Q: The target is gamma-glutamylcyclotransferase AIG2-like domain-containing protein, from Cyanophyceae.
Target sequence: MKYIKVFVYGTLKPGEVNYQFYCAEYVVHFFPAVAKGVLYKLPIGYPAMTKGDSNVHGFVLLFKNPLVLSELDKLEDYHPKRSPEKNEYQRQIINTFSSDGKYLGKAWSYLMSQERVELLGSQILPGGLWKP
Starting antibody, VH and VL: VH: DVQLQESGPSLVKPSQTLSLTCSVTGDSVSRRLWSWIRKFPGNRLEYMGYVRSNGDTSYNPSLKSRISITRDTSKNQYYLDLNSVTTEDTATYYCANGALAYWGQGTLVTVSA VL: DIVLTQSPATLSVTPGNSVSLSCRASQSVSKHLHWYQQKSHESPRLLIKFASTLESGIPSRFSGSGSGTDFTLSINSVETEDFGMYFCQQDSSFRLTFGGGTKLEIK

Predicted complex (target, then binder):
Amino acid sequence: MKYIKVFVYGTLKPGEVNYQFYCAEYVVHFFPAVAKGVLYKLPIGYPAMTKGDSNVHGFVLLFKNPLVLSELDKLEDYHPKRSPEKNEYQRQIINTFSSDGKYLGKAWSYLMSQERVELLGSQILPGGLWKP
Amino acid sequence: DVQLQESGPSLVKPSQTLSLTCSVTGDSVSRRLWSWIRKFPGNRLEYMGYVRSNGDTSYNPSLKSRISITRDTSKNQYYLDLNSVTTEDTATYYCANGALAYWGQGTLVTVSA
Amino acid sequence: DIVLTQSPATLSVTPGNSVSLSCRASQSVSKHLHWYQQKSHESPRLLIKFASTLESGIPSRFSGSGSGTDFTLSINSVETEDFGMYFCQQDSSFRLTFGGGTKLEIK
């Protein structure tokens, strides 16, 4: 059976506020994972990952129901037909790894452009781990 | 604390280039995104554009072929050039950081023959 | 461009009373809506960021609310130093825009 995989690094992580509202009822399984990128704290208080070469720590969530992506898209202000610069986050496929570097496959994730994190005056999180 | 200060001529003739300097203290021009904004008579604010930390720029489409934002990282300054000005470019010009939390004092530029 | 419409254009108030200023966006800006005060001969001063977060050093009589397209700036018990122009501003897109402003004046 094919699962939908989503890498989460912020408010959607197990134990975080949006996990209960958007993920807990629908998630089949989850496991810790690392993605390559750069993690920022936005001035509004929640995180964003940009493309980059640092480690970002999070989880891969597995879902059976494809409608979960449309609900997550609404949360992240992603619209597939809207110009990418007008989306708050862009949904894209990324590679995921274990903490010791084993490849764990591809997952969907929500990234912010470097230009947008800079425009917002965001602060880098050099350890790649967001703690509310 | 970050401080910004605009400087340049207060009077520019039509068809000439309006050139302004923003001097930044308390932060590095090369490390942040920096903006230009103007306020027209009648209190209408217009965002003009920005220069990024990597030197890339983005401009308001209404100004596209007339505007240039540049910087000199050794002087910790960034600049606005607005070409082919008309009387409709008369405004108070402000420099600011990307989040628009820190603003210069503003400089009134009048375009008049 | 995202159009921000502020109402009323002018609001006259006696000090000590409370007021609310409206800003409406032509499309959703989520929480990416900010409020500024500008007094005569001064630069804009950031009051509220992200719809409801009070900027450091701003008196607690200022508050903001809203999300999406409808936003409100509230001033509880207006003081004489509060008179001036108020602007909303969005950075939901890279094309930052401002509202037309509300003038707060003494009644």
């Amino acid at each position: 059976m094919k699962y939908i995989k989503v890498f989460v690094y912020g408010t959607l992580k197990p134990g975080e506020v949006n996990y209960q509202f958007y993920c807990a009822e629908y998630v089949v399984h989850f496991f810790p994972a690392v993605a390559k990128g750069v993690l920022y704290k936005l001035p509004i208080g929640y995180p964003a990952m940009t493309k980059g070469d640092s480690n970002v720590h999070g989880f891969v969530l597995l879902f059976k129901n494809p409608l979960v992506l449309s609900e997550l898209d609404k949360l992240e202000d992603y619209h597939p037909k809207r110009s990418p610069e007008k989306n708050e986050y862009q949904r894209q496929i990324i590679n995921t790894f274990s903490s010791d570097g084993k490849y764990l496959g591809k997952a969907w994730s929500y990234l912010m452009s470097q230009e947008r994190v800079e425009l917002l005056g965001s602060q880098i999180l050099p350890g790649g781990l967001w703690k509310p | 604390d970050v401080q910004l200060q605009e400087s340049g001529p207060s009077l520019v003739k039509p068809s000439q280039t309006l050139s302004l300097t923003c001097s930044v203290t308390g932060d590095s021009v090369s490390r942040r995104l920096w903006s230009w904004i103007r306020k027209f008579p009648g209190n209408r604010l217009e965002y003009m554009g920005y220069v990024r930390s990597n030197g890339d720029t983005s401009y308001n489409p209404s100004l596209k072929s007339r505007i240039s934002i540049t910087r000199d990282t050794s002087k910790n300054q960034y600049y606005l050039d607005l070409n082919s000005v008309t009387t409709e470019d008369t405004a108070t010009y402000y420099c600011a950081n990307g989040a628009l939390a820190y603003w210069g004092q503003g400089t009134l530029v009048t375009v008049s023959a | 461009d995202i159009v921000l419409t502020q109402s009323p254009a002018t609001l006259s108030v006696t000090p000590g009373n409370s007021v609310s200023l409206s800003c409406r966006a032509s499309q959703s800006v989520s929480k990416h809506l900010h409020w500024y005060q500008q007094k005569s001969h001064e630069s804009p001063r950031l009051l509220i960021k992200f719809a409801s977060t009070l900027e450091s050093g701003i008196p607690s009589r200022f508050s903001g609310s809203g999300s999406g397209t409808d936003f409100t700036l509230s001033i509880n018990s207006v003081e004489t130093e509060d008179f001036g122009m108020y602007f909303c501003q969005q950075d939901s897109s890279f094309r930052l825009t401002f509202g037309g402003g509300t003038k707060l004046e003494i009644k």
The structures and binding outcomes discussed here all come from a structure prediction model, not from measurement. Trial 1 makes the mutation R52F in CDR-H2 of VH. How does it fare?

A: It underperforms in silico by a wide margin, so the starting design remains the running best. Residues are numbered sequentially along each chain. In the starting design, VH R52 packs against target E115 and forms a salt bridge with target E118. With F52 the model can't settle on a reliable placement, so no new contacts can be read. A likely reason is charge: F is large enough to pack, but it can't pair with an acidic residue.

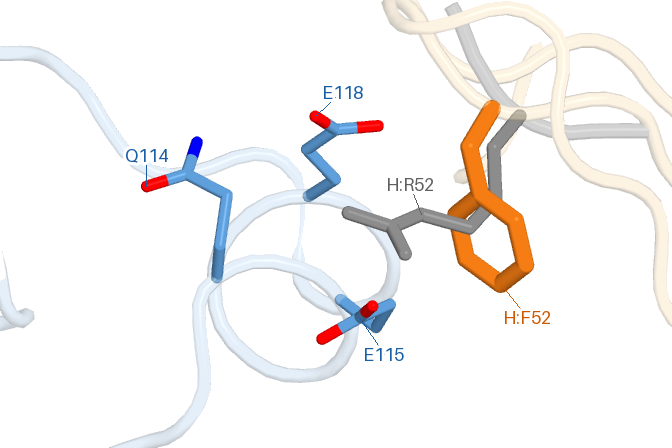
VH R52F with target residues Q114, E115 and E118; the old side chain is gray, the new one orange and the target's residues blue. Only one of the repeated predictions is pictured each time, with dashes for its possible hydrogen bonds; the discussion ignores those that don't recur across predictions.

Q: Trial 2 combines L33P in CDR-H1 of VH with H32N in CDR-L1 of VL. What happens?

A: Predicted binding is greatly reduced, and the running best stays as it was. VH L33 had packed on target E118 and L119, while VL H32 had hydrogen-bonded to and packed on target E88. Neither replacement is placed with confidence. P is rigid and may disturb the loop, but the two mutations were made together, so the loss can't be assigned to either.

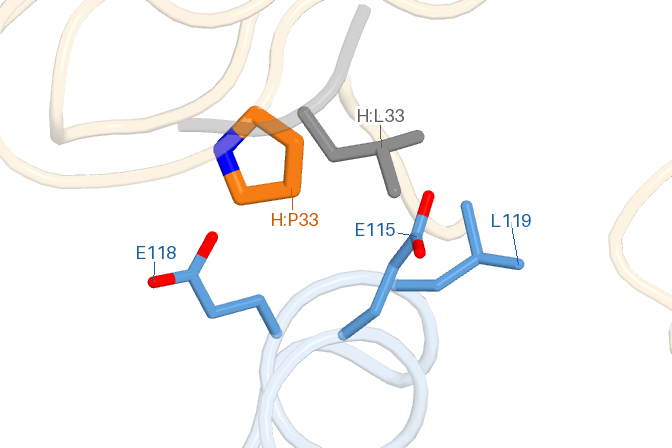
VH L33P with target residues E115, E118 and L119.

Q: Trial 3 makes a single mutation in CDR-L3 of VL, S92R. Does the longer, charged side chain matter?

A: Predicted binding is improved, and S92R is carried forward. S92 offered only a backbone hydrogen bond to target R116. R92 keeps that bond, while its side chain adds a salt bridge with target D77, a hydrogen bond to the backbone of K86 and packing on E88. It also sits near target R82 and R116, which carry the same charge. The gain presumably reflects the new pairing with D77 outweighing that repulsion.

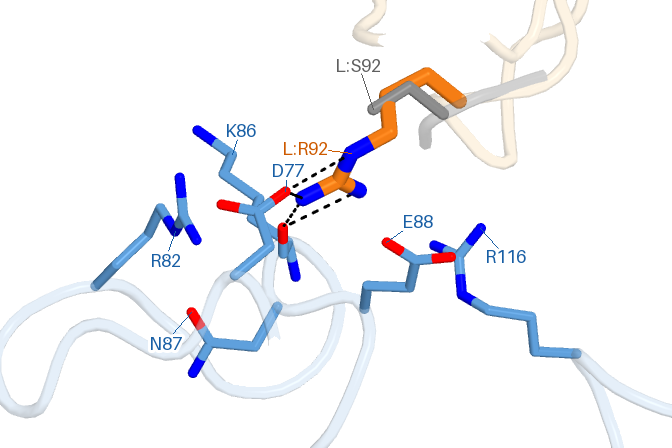
VL S92R with target residues D77, R82, K86, N87, E88 and R116.

Q: Trial 4 puts polar residues at two VL positions: F50N in CDR-L2 and L96N in CDR-L3. What do the predictions say?

A: Predicted binding is essentially unchanged, so neither mutation is adopted. F50 had packed on target P43 and I44; N50 keeps only I44. N96 makes little of the contact that L96 had with target L119, and VL F94 loses its packing on L119 too. VL K31 gains contact with I44, which may offset part of the loss. The contacts alone don't explain why so much lost packing costs so little.

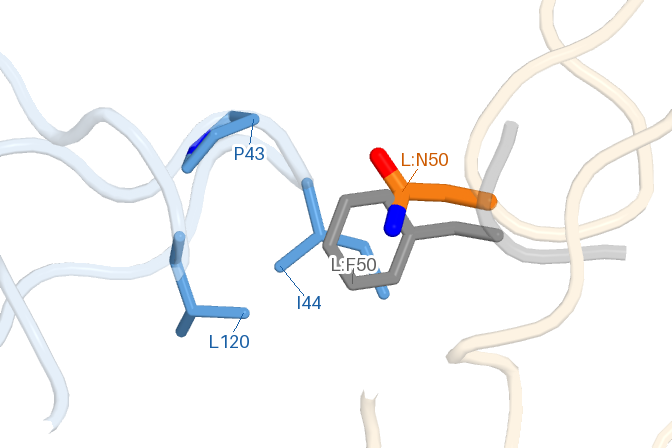
VL F50N with target residues P43, I44 and L120.

Q: Trial 5 makes three mutations: L33M and S53T in VH, and D91N in CDR-L3 of VL. How does the set do?

A: The set outperforms the running best in silico, and all three mutations are kept. VH M33 still packs on target E118 and L119. T53 retains both the backbone and side-chain hydrogen bonds of S53 to E118 and adds packing there. VL N91 now packs on L119, where D91 had only slight contact with R116 and L120. VH Y50 loses its packing on L119. Small gains in packing may explain the result, but the trial doesn't show which mutation matters.

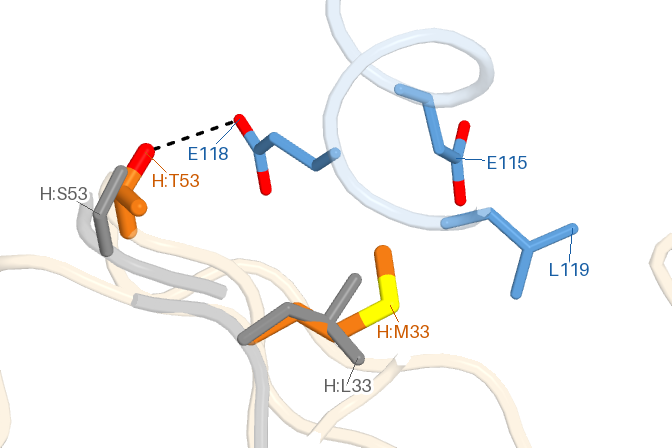
VH L33M and S53T with target residues E115, E118 and L119.

Q: Trial 6 shortens a side chain in CDR-L1 of VL: K31S. Is the lysine needed?

A: Apparently not: predicted binding is unchanged, and the running best keeps K31. That lysine packs on target I44, whereas S31 hardly reaches it. The likely inference is that this contact contributes little.

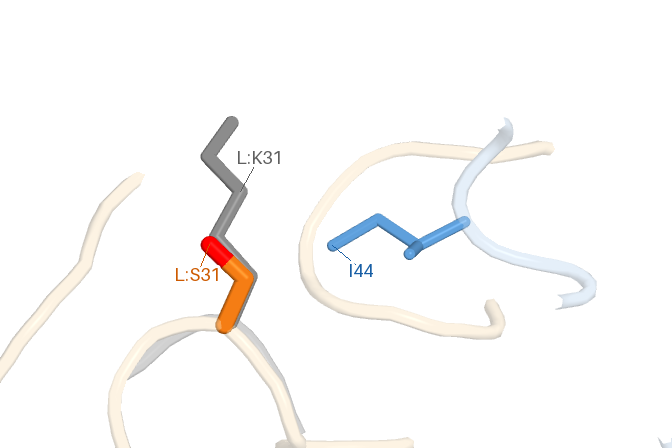
VL K31S with target residue I44.

Q: Trial 7 pairs R52N in VH with S93T in CDR-L3 of VL. Can a small polar residue stand in for the arginine?

A: The modelled interaction gets much weaker, and both mutations are dropped. In the running best, VH R52 bridges to both E115 and E118 of the target; N52 only packs on E115. VH T53 also loses its two hydrogen bonds to E118. New contacts from VH M33 and VL N91 don't make up for this. VL position 93 has only slight contact with L119 either way. The missing positive charge is the likelier cause, though the pairing leaves some doubt.

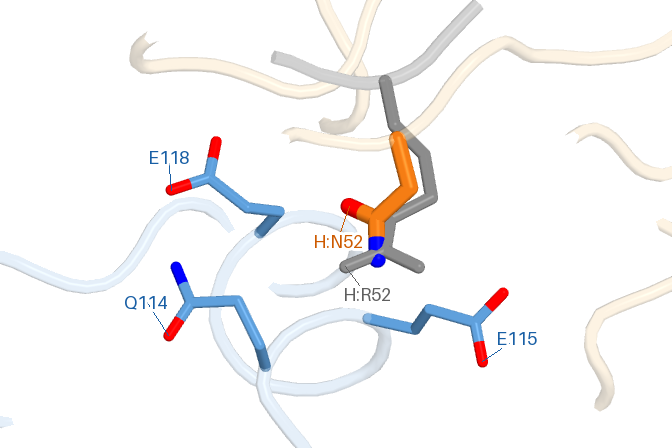
VH R52N with target residues Q114, E115 and E118.

Q: Trial 8 changes two VH positions, M33I and R52Y. What is the result?

A: Computed binding goes down sharply, and the running best stands. M33 had packed on target E118 and L119, and R52 had bridged to E115 and E118. Neither I33 nor Y52 gets a dependable placement. Y52, like F52 and N52 before it, lacks the positive charge, which probably hurts; the share due to M33I is unknown.

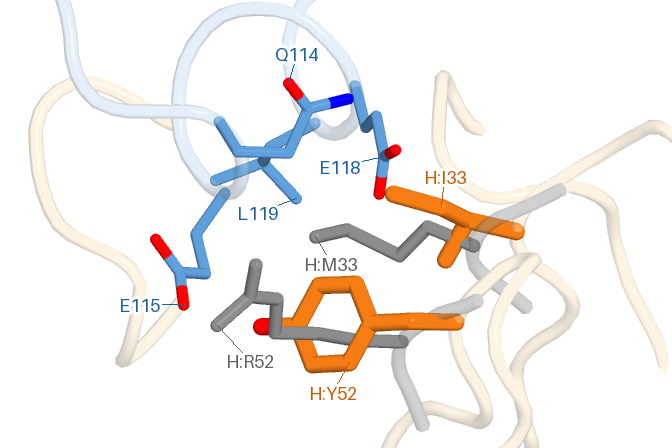
VH M33I and R52Y with target residues Q114, E115, E118 and L119.

Q: Trial 9 changes two CDR-L3 residues in VL, N91Y and L96M. Does more bulk help near L119?

A: No, predicted binding is far weaker, and neither mutation is carried forward. N91 and L96 both pack on target L119 in the running best, but the model offers no reliable position for Y91 or M96. The much larger Y91 may crowd the site, though the effects of the two can't be separated.

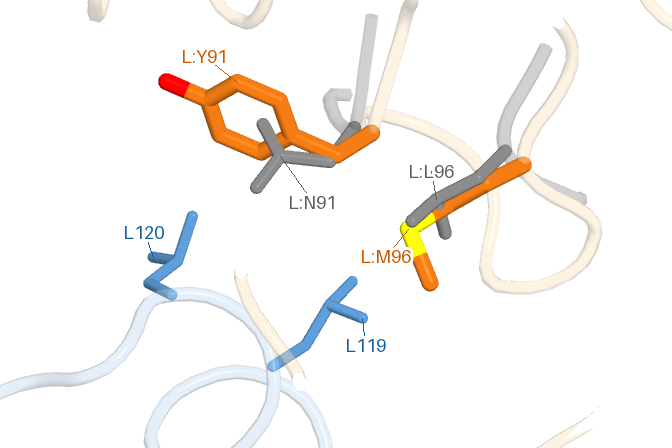
VL N91Y and L96M with target residues L119 and L120.

Q: Trial 10 combines M33Y and Y50N in VH with F94N in VL. How does that compare?

A: It underperforms heavily in silico, leaving the running best in place. M33 had packed on target E118 and L119; Y50 had hydrogen-bonded to and packed on E115; F94 had packed on E115, R116 and L119. None of the new residues is confidently placed. Replacing two aromatic residues with small polar ones probably removes valuable packing, but no single mutation can be blamed.

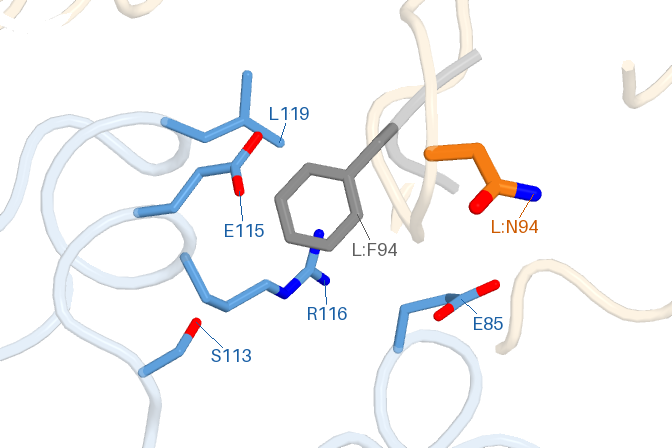
VL F94N with target residues E85, S113, E115, R116 and L119.

Q: Trial 11 tests VL position 94 alone, with F94R. Could a charge work there, with E115 nearby?

A: Predicted binding is much reduced, so F94 stays. R94 does form a salt bridge with target E115, but F94's packing on E115, R116 and L119 disappears, and VH R52 loses its own bridge to E115. VH Y50 gains packing on L119 and VL N91 a backbone hydrogen bond to R116, without rescuing the design. The aromatic surface seems to be worth more here than another charge.

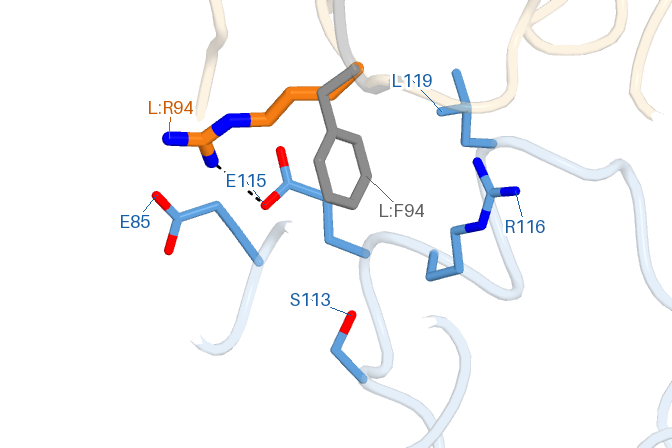
VL F94R with target residues E85, S113, E115, R116 and L119.

Q: Trial 12 makes two VH mutations, S58R in CDR-H2 and A99V in CDR-H3. What do they do?

A: Together they make predicted binding stronger, and both join the running best. S58 had only slight contact with target E115; R58 forms salt bridges with E85 and E115. V99 has the same slight contacts with L119, L120 and G121 as A99. VH Y50 regains packing on L119, while R52 gives up its bridge to E115 but keeps the one to E118. The added positive charge probably helps, though A99V wasn't tested separately.

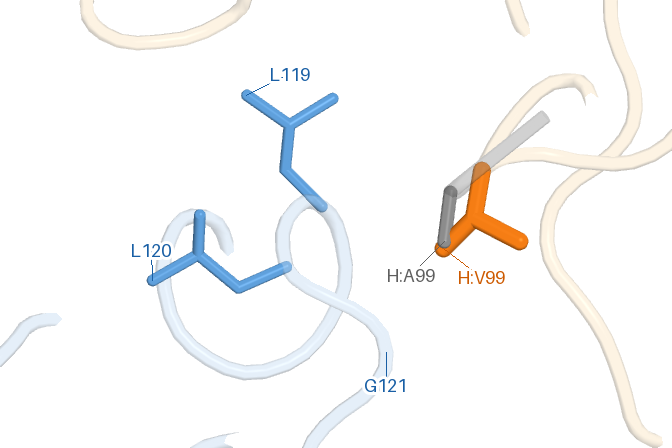
VH A99V with target residues L119, L120 and G121.

Q: Trial 13 changes three VL residues: F50Y, R92L and F94Y. How do they fare?

A: Computed binding falls a long way, and all three are rejected. L92 keeps the packing on target E88 and the backbone hydrogen bond to R116, but loses the salt bridge with D77 and the bond to the K86 backbone. Y94 packs only on E85, and N91 loses L119. Y50 gains a hydrogen bond to the backbone of L120. Losing the charge at 92 likely contributes, but its share is unresolved.

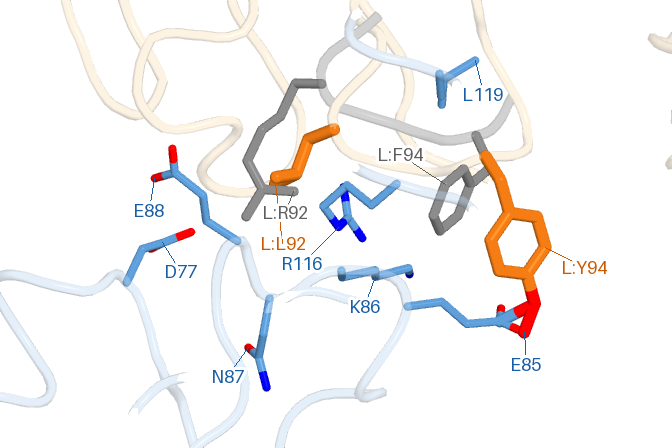
VL R92L and F94Y with target residues D77, E85, K86, N87, E88, R116 and L119.

Q: Trial 14 combines S93R with F94Y, both in CDR-L3 of VL. Is this a better setting for the tyrosine?

A: Predicted binding is still reduced, and the running best is retained. Here Y94 keeps all of F94's packing and adds a hydrogen bond to target S113. R93 packs on K86 and hydrogen-bonds to its backbone, but lies close to the like-charged R82. That repulsion may count against it; the contacts otherwise look favorable and don't fully explain the drop.

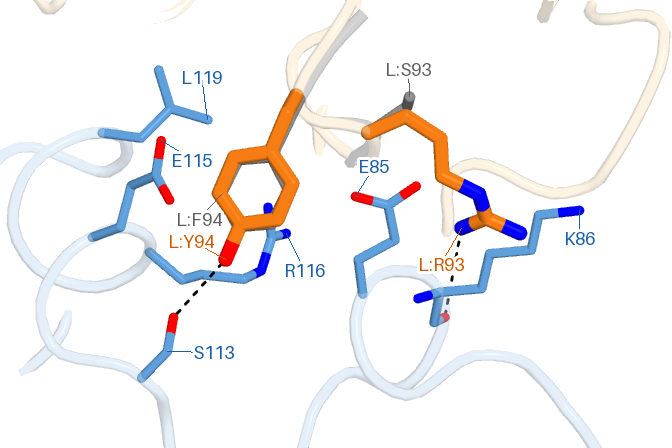
VL S93R and F94Y with target residues E85, K86, S113, E115, R116 and L119.

Q: Which design is the overall best?

A: It is the one carrying M33, T53, R58 and V99 in VH and N91 and R92 in VL. Its predicted binding is far stronger than that of the starting design.
Final antibody, VH and VL: VH: DVQLQESGPSLVKPSQTLSLTCSVTGDSVSRRMWSWIRKFPGNRLEYMGYVRTNGDTRYNPSLKSRISITRDTSKNQYYLDLNSVTTEDTATYYCANGVLAYWGQGTLVTVSA VL: DIVLTQSPATLSVTPGNSVSLSCRASQSVSKHLHWYQQKSHESPRLLIKFASTLESGIPSRFSGSGSGTDFTLSINSVETEDFGMYFCQQNRSFRLTFGGGTKLEIK

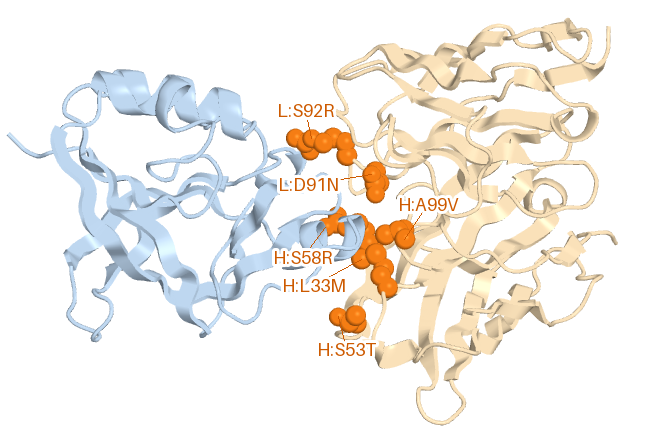
The whole final complex, with the target pale blue, the binder pale orange and the side chains that differ from the start as orange spheres.

Q: What does this target want from a binder?

A: The predictions favor positive charge facing its acidic residues. VH R52 is the clearest case: F, N and Y all fare far worse there, though only F was tested alone. VL R92 helps on its own by reaching D77, and VH R58 probably helps by reaching E85 and E115. Charge needs the right place, however: R at VL 94 is strongly unfavorable, and R at VL 93, near R82, came with a weaker prediction in a pair.

Around L119, the predictions favor keeping F at VL 94, with Y doubtful because it was tested only in combinations. At VH 33, L and M are tolerated, while P, I and Y appear only in failed combinations. VH Y50 and VL N91 are best kept, with the same caution about combined mutations. VH T53 preserves the hydrogen bonds to E118. VL 31 looks tolerant, as do VL 50 and 96 when both become N, but that doesn't make every substitution there safe.